Scientist: How can a helical minibinder cover exposed hydrophobic side chains while also satisfying the charges and backbone groups around them? That is the problem at this site on a Pantoea type IV restriction endonuclease Mrr domain-containing protein.

The target sequence is MNSSDQAVISATSFTQAATLLEQSSRAHVQLSWNISGDEFFRLVNLVKQGSEMSIEKEEDVFWLTQK

The starting binder is NIKEKLKKLIKKLIDILKKYSPDSPAVEALAEIYEDNNDEDAIVYILQILMEIADEVDETEVKDEIMEIAIEFLEVLKEAEQ

The predicted pose of the binder on its target:
């Protein structure tokens, strides 16, 4: 897989995940940290309000996706 | 069939609460909501309770289970908007 096409990016915090989404209109970000209850609430509200966002579970890993 | 999907999610959340916080007053409250047809308000309330529990237990397995249910909840809500 070409590293210049689309990189699988792993976020280690909510702030990092949100930053990666702002940098790319077609983001696919792995949620790789121990999500706190506050971060969970922020994620759920973010995805609930964003029509172009989803959280997905693939291969036992959670992803935040933006189209 | 949105109501049936929401009732299924409520039952999953009740099962998690019984496993990790069986003495919580939320277990009784959720059982009452499970029998009620006002499921959307119930899930918002349940998510608040689960976020408090997730912080207290700080266990990855519990947080993963809650996240899976939140994913299903978000899918059901987006389906209802169509």
């Amino acid at each position: 897989m070409n590293s210049s096409d689309q990189a699988v990016i792993s976020a280690t915090s909510f702030t990092q995940a949100a930053t990666l989404l702002e940098q790319s209109s077609r983001a696919h970000v792995q949620l790789s940290w121990n999500i706190s209850g506050d971060e969970f609430f922020r994620l759920v509200n973010l995805v609930k309000q964003g029509s172009e966002m989803s959280i997905e579970k693939e291969e036992d890993v959670f992803w935040l996706t933006q189209k | 069939n949105i109501k049936e999907k929401l009732k299924k999610l409520i039952k999953k959340l009740i099962d998690i609460l019984k496993k990790y916080s069986p003495d919580s007053p939320a277990v009784e409250a959720l059982a009452e909501i499970y029998e009620d047809n006002n499921d959307e308000d119930a899930i918002v309330y349940i998510l608040q309770i689960l976020m408090e529990i997730a912080d207290e237990v700080d266990e990855t397995e519990v947080k993963d289970e809650i996240m899976e249910i939140a994913i299903e909840f978000l899918e059901v809500l987006k389906e209802a908007e169509q």

Colleague: The structures and outcomes here are all computed, and none has experimental support. Initially, binder helices 3 and 4 cover target Ile35, Phe40, Ile55 and Phe62, with hydrogen bonds and a salt bridge nearby. Each variant mutates the binder and is compared with the baseline, the best design so far.

Scientist: What do Ile66→Ala, Ala70→Val and Leu74→Ile do?

Colleague: The modelled interface deteriorates sharply, leaving no reliable pose. Ala70 lay against target Phe40, and Leu74 against target Val47 and Lys48. Their β-branched replacements may fit a helix poorly, though no single mutation can be blamed.

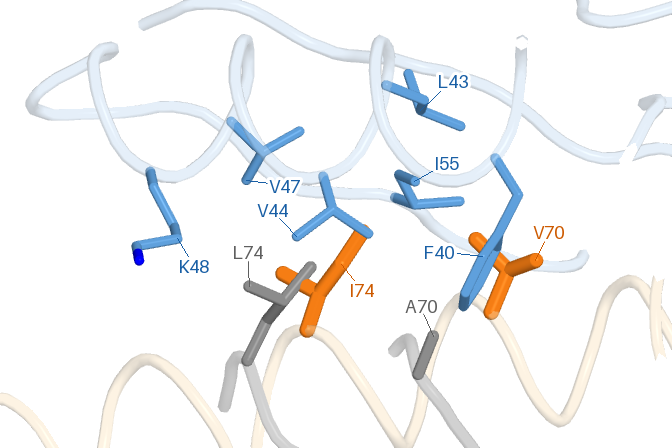
Leu74→Ile and Ala70→Val near target Phe40, Val47 and Lys48, with old side chains gray, new ones orange and target residues blue. Here and below, any dashes link polar atoms that lie close in one sampled model; only those that persist from model to model count as bonds in the text.

Scientist: And Val44→Asp with Asp55→Asn, in helix 3?

Colleague: The pair is predicted to strengthen binding and becomes the baseline. Position 44 gains a salt bridge to target Lys48. Asn55 keeps the hydrogen bond to target Gly37's backbone and adds bonds to target Asp38, plausibly because a neutral amide suits an acidic neighbor.

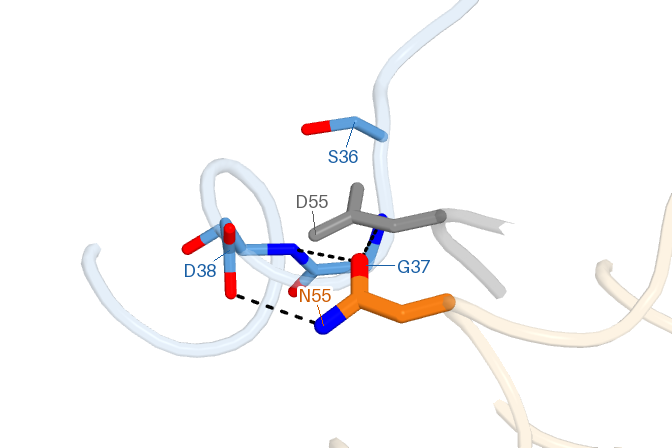
Asp55→Asn beside target Ser36, Gly37 and Asp38.

Scientist: What about Leu50→Val, Met67→Leu and Ala70→Gly?

Colleague: The modelled interface improves, so all three carry forward. Position 50 shifts from target Phe41 to Phe40, Leu67 retains target Ile35, Phe40 and Phe62, and Gly70 only grazes Phe40. Smaller side chains may let the helices settle closer, as binder Gln48 and Met51 gain contacts.

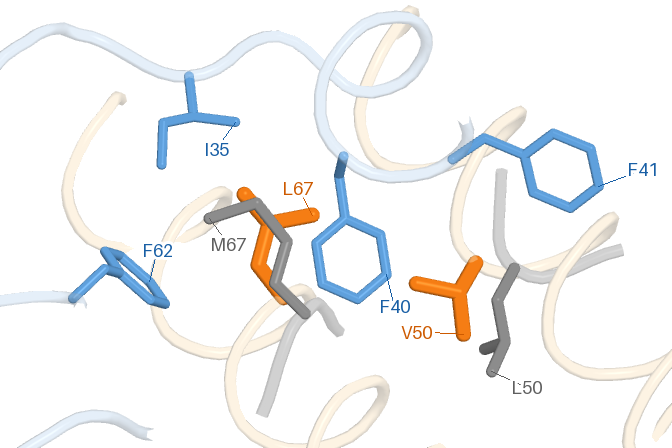
Met67→Leu and Leu50→Val with target Ile35, Phe40, Phe41 and Phe62.

Scientist: How do Leu47→Asn, Leu67→Ile and Leu74→Ile fare?

Colleague: This is a much poorer predicted binder, with no dependable placement. Leu47 was marginal, but Leu67 and Leu74 both met hydrophobic target groups. Isoleucine branches nearer the backbone, so shape may matter here.

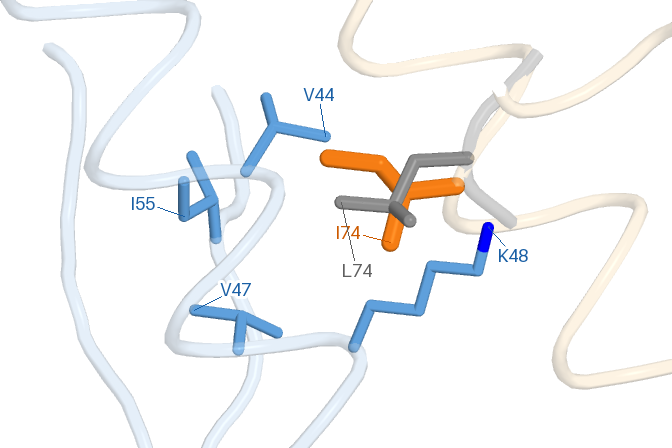
Leu74→Ile near target Val44, Val47, Lys48 and Ile55.

Scientist: Suppose we take Asp44→Arg and Lys63→Arg?

Colleague: They are expected to hurt badly, and the pose becomes uncertain. Arg44 would put a positive charge where aspartate paired with target Lys48. Arginine's broader tip might also disrupt Lys63's hydrogen bonds to target Asn34 and Ile35.

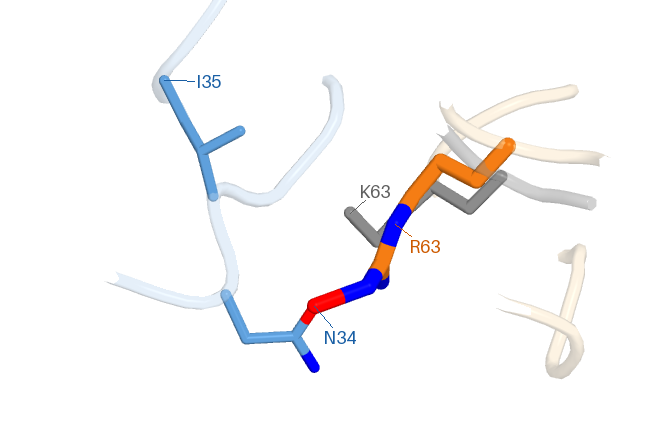
Lys63→Arg beside target Asn34 and Ile35.

Scientist: What happens with Lys63→Met, Asp64→Phe and Leu67→Tyr?

Colleague: Predicted binding weakens greatly. Phe64 adds contact with target Asp60, and Tyr67 bonds to the backbone of target Ile35, Ser36 and Gly37. But Met63 cannot make lysine's hydrogen bonds, and the added contacts evidently do not compensate.

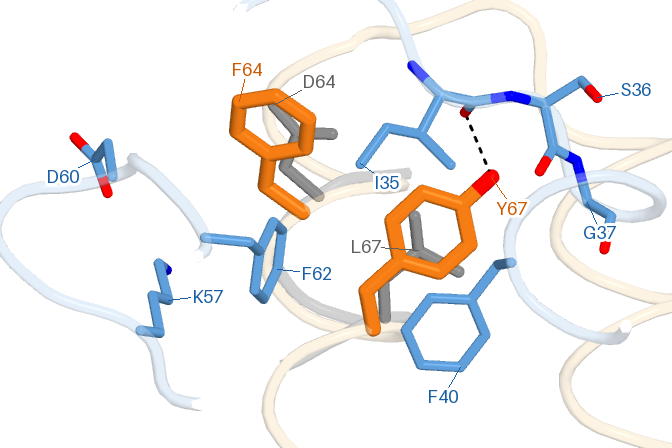
Leu67→Tyr and Asp64→Phe near target Ile35, Phe40, Asp60 and Phe62.

Scientist: And Thr60→Arg with Glu68→Asp?

Colleague: The modelled interface holds about level, so the baseline stays. Threonine only brushed target Asn34, whereas Arg60 rests against it and bonds to target Trp33's backbone. The shorter Asp68 still touches target Lys57 but loses the salt bridge.

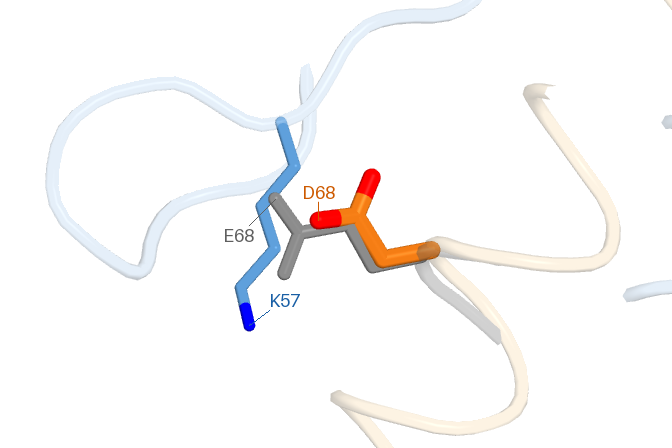
Glu68→Asp beside target Lys57.

Scientist: What about Gln48→Leu, Thr60→Arg and Glu75→Lys?

Colleague: These are expected to help, and they enter the baseline. Leu48 offers target Phe41 a nonpolar partner in place of an amide, Arg60 again reaches target Trp33, and Lys75 stays peripheral. The first two look useful, but neither is isolated.

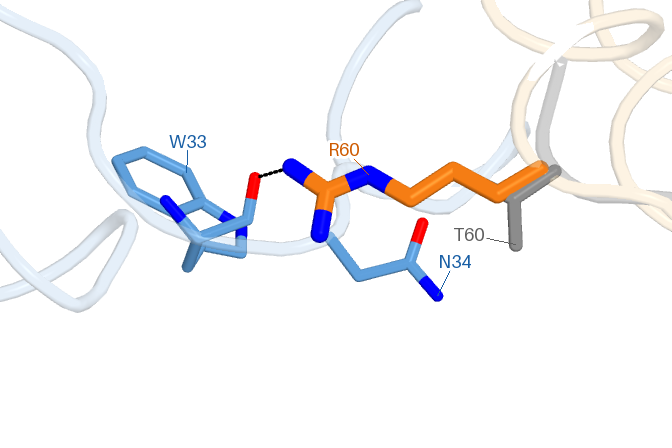
Thr60→Arg with target Trp33 and Asn34.

Scientist: How about Ala54→Pro and Gly70→Asn?

Colleague: The modelled interface deteriorates markedly. Pro54 and Asn70 press closer to target Gly37 and Phe40 respectively, but binder Val50 and Met51 lose contacts, and binder Glu52 nears the like-charged target Asp38. Proline may distort helix 3, and asparagine may crowd Phe40.

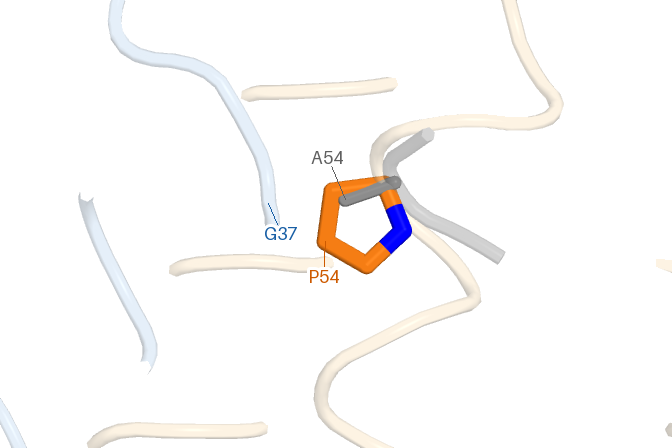
Ala54→Pro beside target Gly37.

Scientist: What follows from Asn55→Ala, Leu74→Phe and Lys78→Ile?

Colleague: A far poorer predicted binder. Phe74 keeps leucine's partners, but Ala55 gives up its hydrogen bonds, and Ile78 loses lysine's bonds to the backbone of target Val47, Gly50 and Met53. Binder Asp44's salt bridge goes too. Losing those polar anchors is a likely cause.

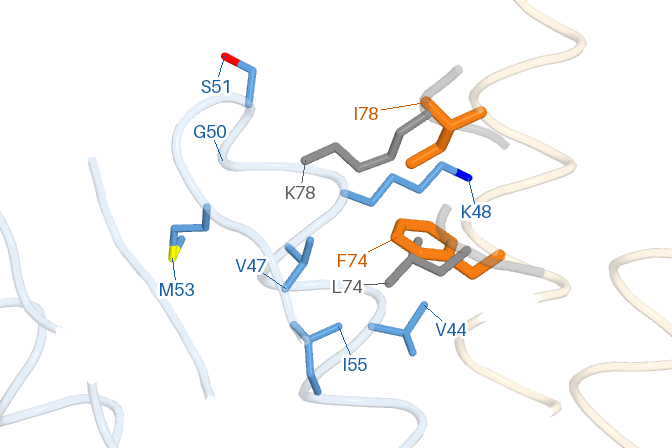
Leu74→Phe and Lys78→Ile near target Val47, Lys48, Gly50 and Met53.

Scientist: And Met51→Ala with Glu68→Asp?

Colleague: Predicted binding is essentially unchanged, and neither is kept. Ala51 still meets target Gly37 and Phe41 while releasing Asp38. Asp68 again forfeits the salt bridge to target Lys57, which appears dispensable.

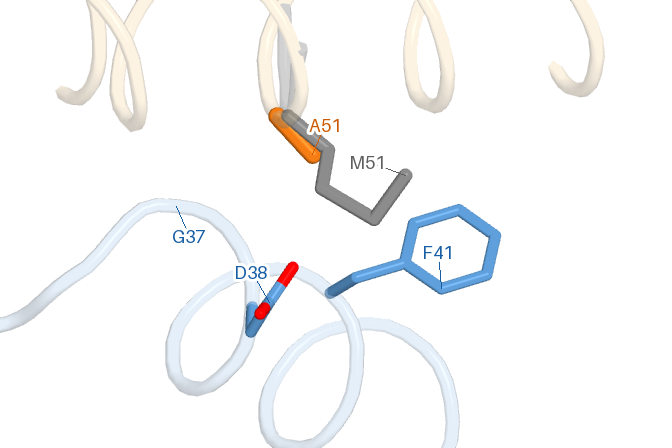
Met51→Ala with target Gly37, Asp38 and Phe41.

Scientist: What do Asn1→Ser, Ile71→Thr and Glu81→Asn bring?

Colleague: They give a better predicted binder, which becomes the baseline. Thr71 touches target Phe40, Ile55 and Phe62, as isoleucine did, while positions 1 and 81 make no lasting contact. Binder Leu47 picks up target Val44, but the contacts do not really explain the gain.

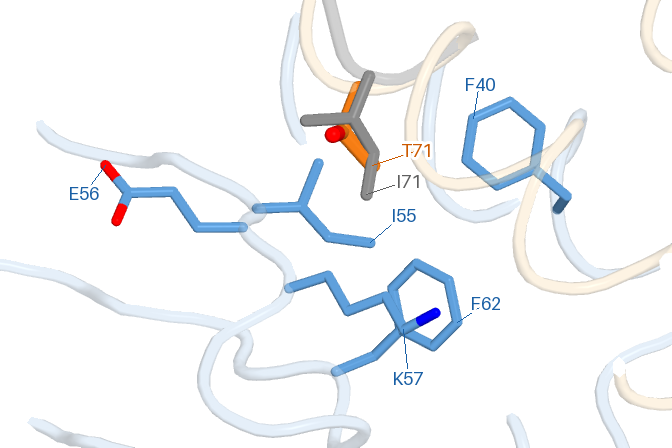
Ile71→Thr near target Phe40, Ile55 and Phe62.

Scientist: How do Met51→Ala, Glu65→Gln and Glu68→Asp compare?

Colleague: The modelled interface is much the same, so the baseline stands. Positions 51 and 68 shed the same contacts as before, and position 65 only skims target Lys57, charged or not.

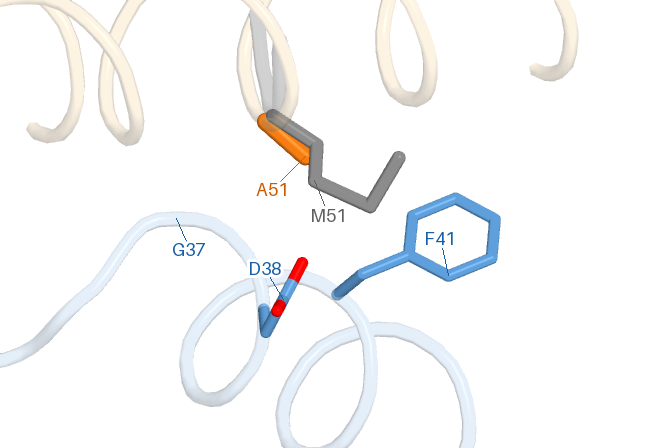
Met51→Ala beside target Gly37, Asp38 and Phe41.

Scientist: And Lys5→Gln, Tyr45→Glu and Glu68→Asp?

Colleague: They are expected neither to help nor to hurt, and are left behind. Positions 5 and 45 do not engage the target, and losing the salt bridge to target Lys57 is again tolerated.

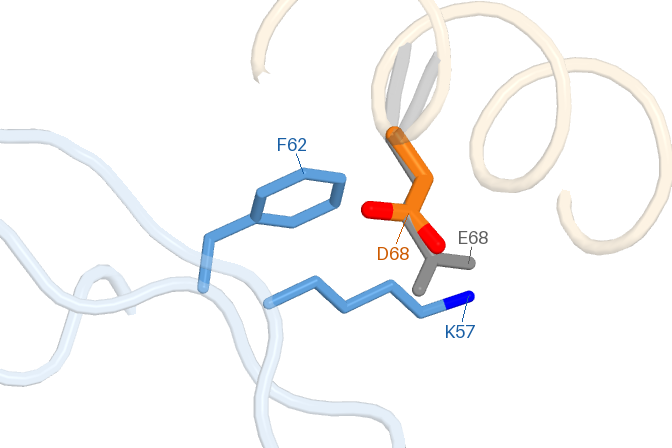
Glu68→Asp near target Lys57 and Phe62.

Scientist: What about Gly70→Phe, Thr71→Val and Lys78→Val?

Colleague: This set is predicted to weaken binding severely. Phe70 reaches target Phe40 and Phe41, and Val71 keeps threonine's partners, but Val78 loses the backbone hydrogen bonds. Binder Asp44, Leu47 and Val50 also lose contacts, perhaps because the ring displaces helix 3.

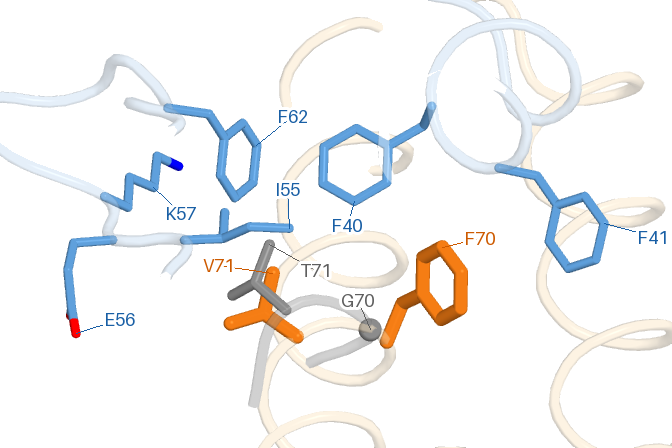
Thr71→Val and Gly70→Phe near target Phe40, Phe41, Ile55 and Phe62.

Scientist: How do Asp39→Pro, Met51→Ala and Glu68→Asp turn out?

Colleague: Predicted binding hardly moves, and the baseline remains. Pro39 occupies a loop without steady target contact, where proline is usually easier to accommodate. The other two repeat their earlier contact changes.

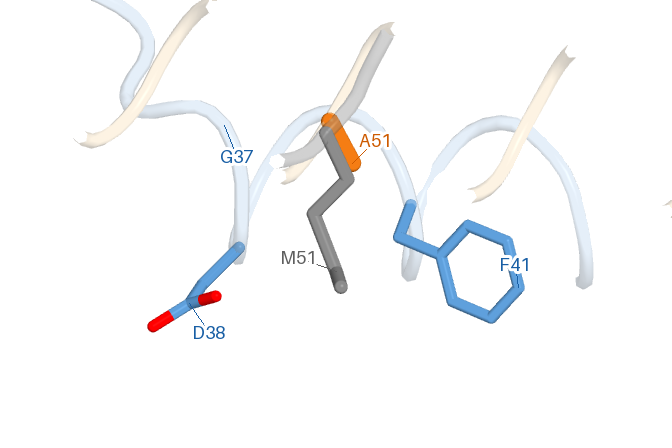
Met51→Ala near target Gly37, Asp38 and Phe41.

Scientist: And Glu40→Thr with Met51→Ala?

Colleague: The modelled interface is comparable, so neither carries forward. Binder position 40 does not engage the target, and Ala51 retains target Gly37 and Phe41, suggesting methionine's length adds little.

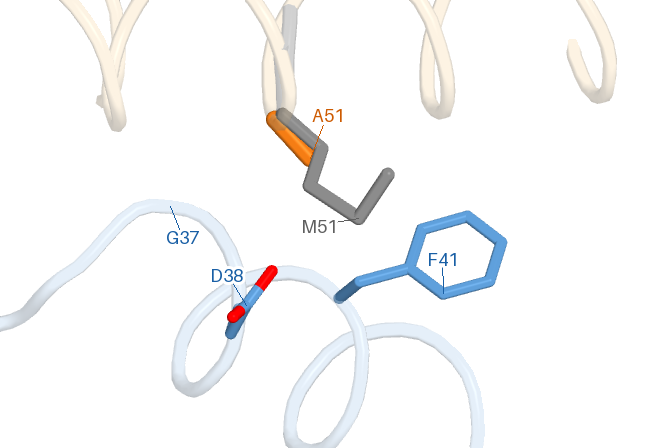
Met51→Ala alongside target Gly37, Asp38 and Phe41.

Scientist: What of Asn55→Tyr, Asp64→Asn and Lys78→Trp?

Colleague: They are expected to hurt substantially, with no trustworthy pose emerging. Asp64 touched target Phe62, while Asn55 and Lys78 bonded to target backbone. Bulky rings probably cannot reproduce those bonds.

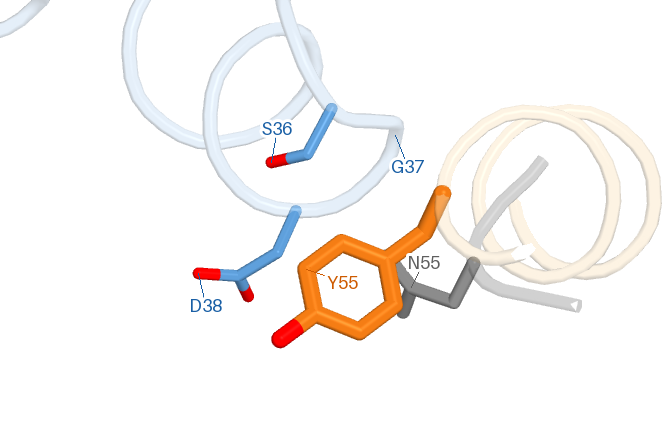
Asn55→Tyr beside target Ser36, Gly37 and Asp38.

Scientist: Which design is best overall?

Colleague: The baseline completed by Asn1→Ser, Ile71→Thr and Glu81→Asn. It is a far better predicted binder than the start, with a confidently modelled interface.

Its sequence is SIKEKLKKLIKKLIDILKKYSPDSPAVEALAEIYEDNNDEDAIDYILLIVMEIANEVDEREVKDEILEIGTEFLKVLKEANQ

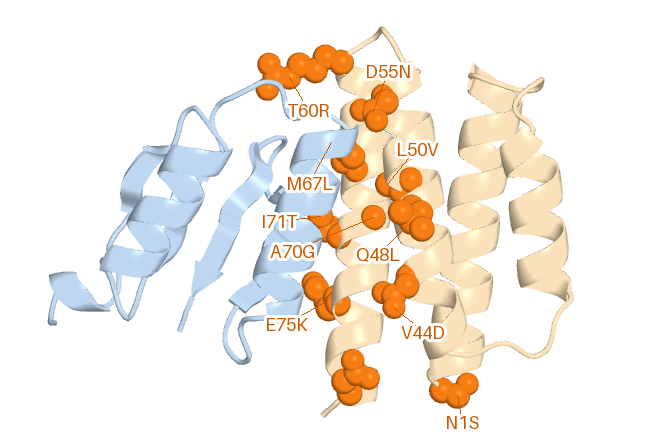
The final complex, with the target pale blue, the binder pale orange and side chains that differ from the start as orange spheres.

Scientist: So what does this target want from a binder?

Colleague: The predictions favor compact hydrophobic contacts ringed by polar anchors. Binder Leu48 and Val50 cover target Phe41 and Phe40, Leu67 and Thr71 share target Phe40 and Phe62, and Leu74 meets target Val44, Val47 and Lys48. Around them, the favored pattern is an acid at 44 for target Lys48, an amide at 55 for target Gly37 and Asp38, and long donors, Arg60, Lys63 and Lys78, for target backbone. Positions 51 and 68 tolerate shorter side chains.

Since the mutations came in groups, individual blame is inferred. Still, the predictions argue against enlarging Gly70, replacing Leu67 or Leu74 with isoleucine or aromatics, putting proline at 54 or a positive charge at 44, and trading the hydrogen bonds at 55, 63 and 78 for hydrophobic side chains.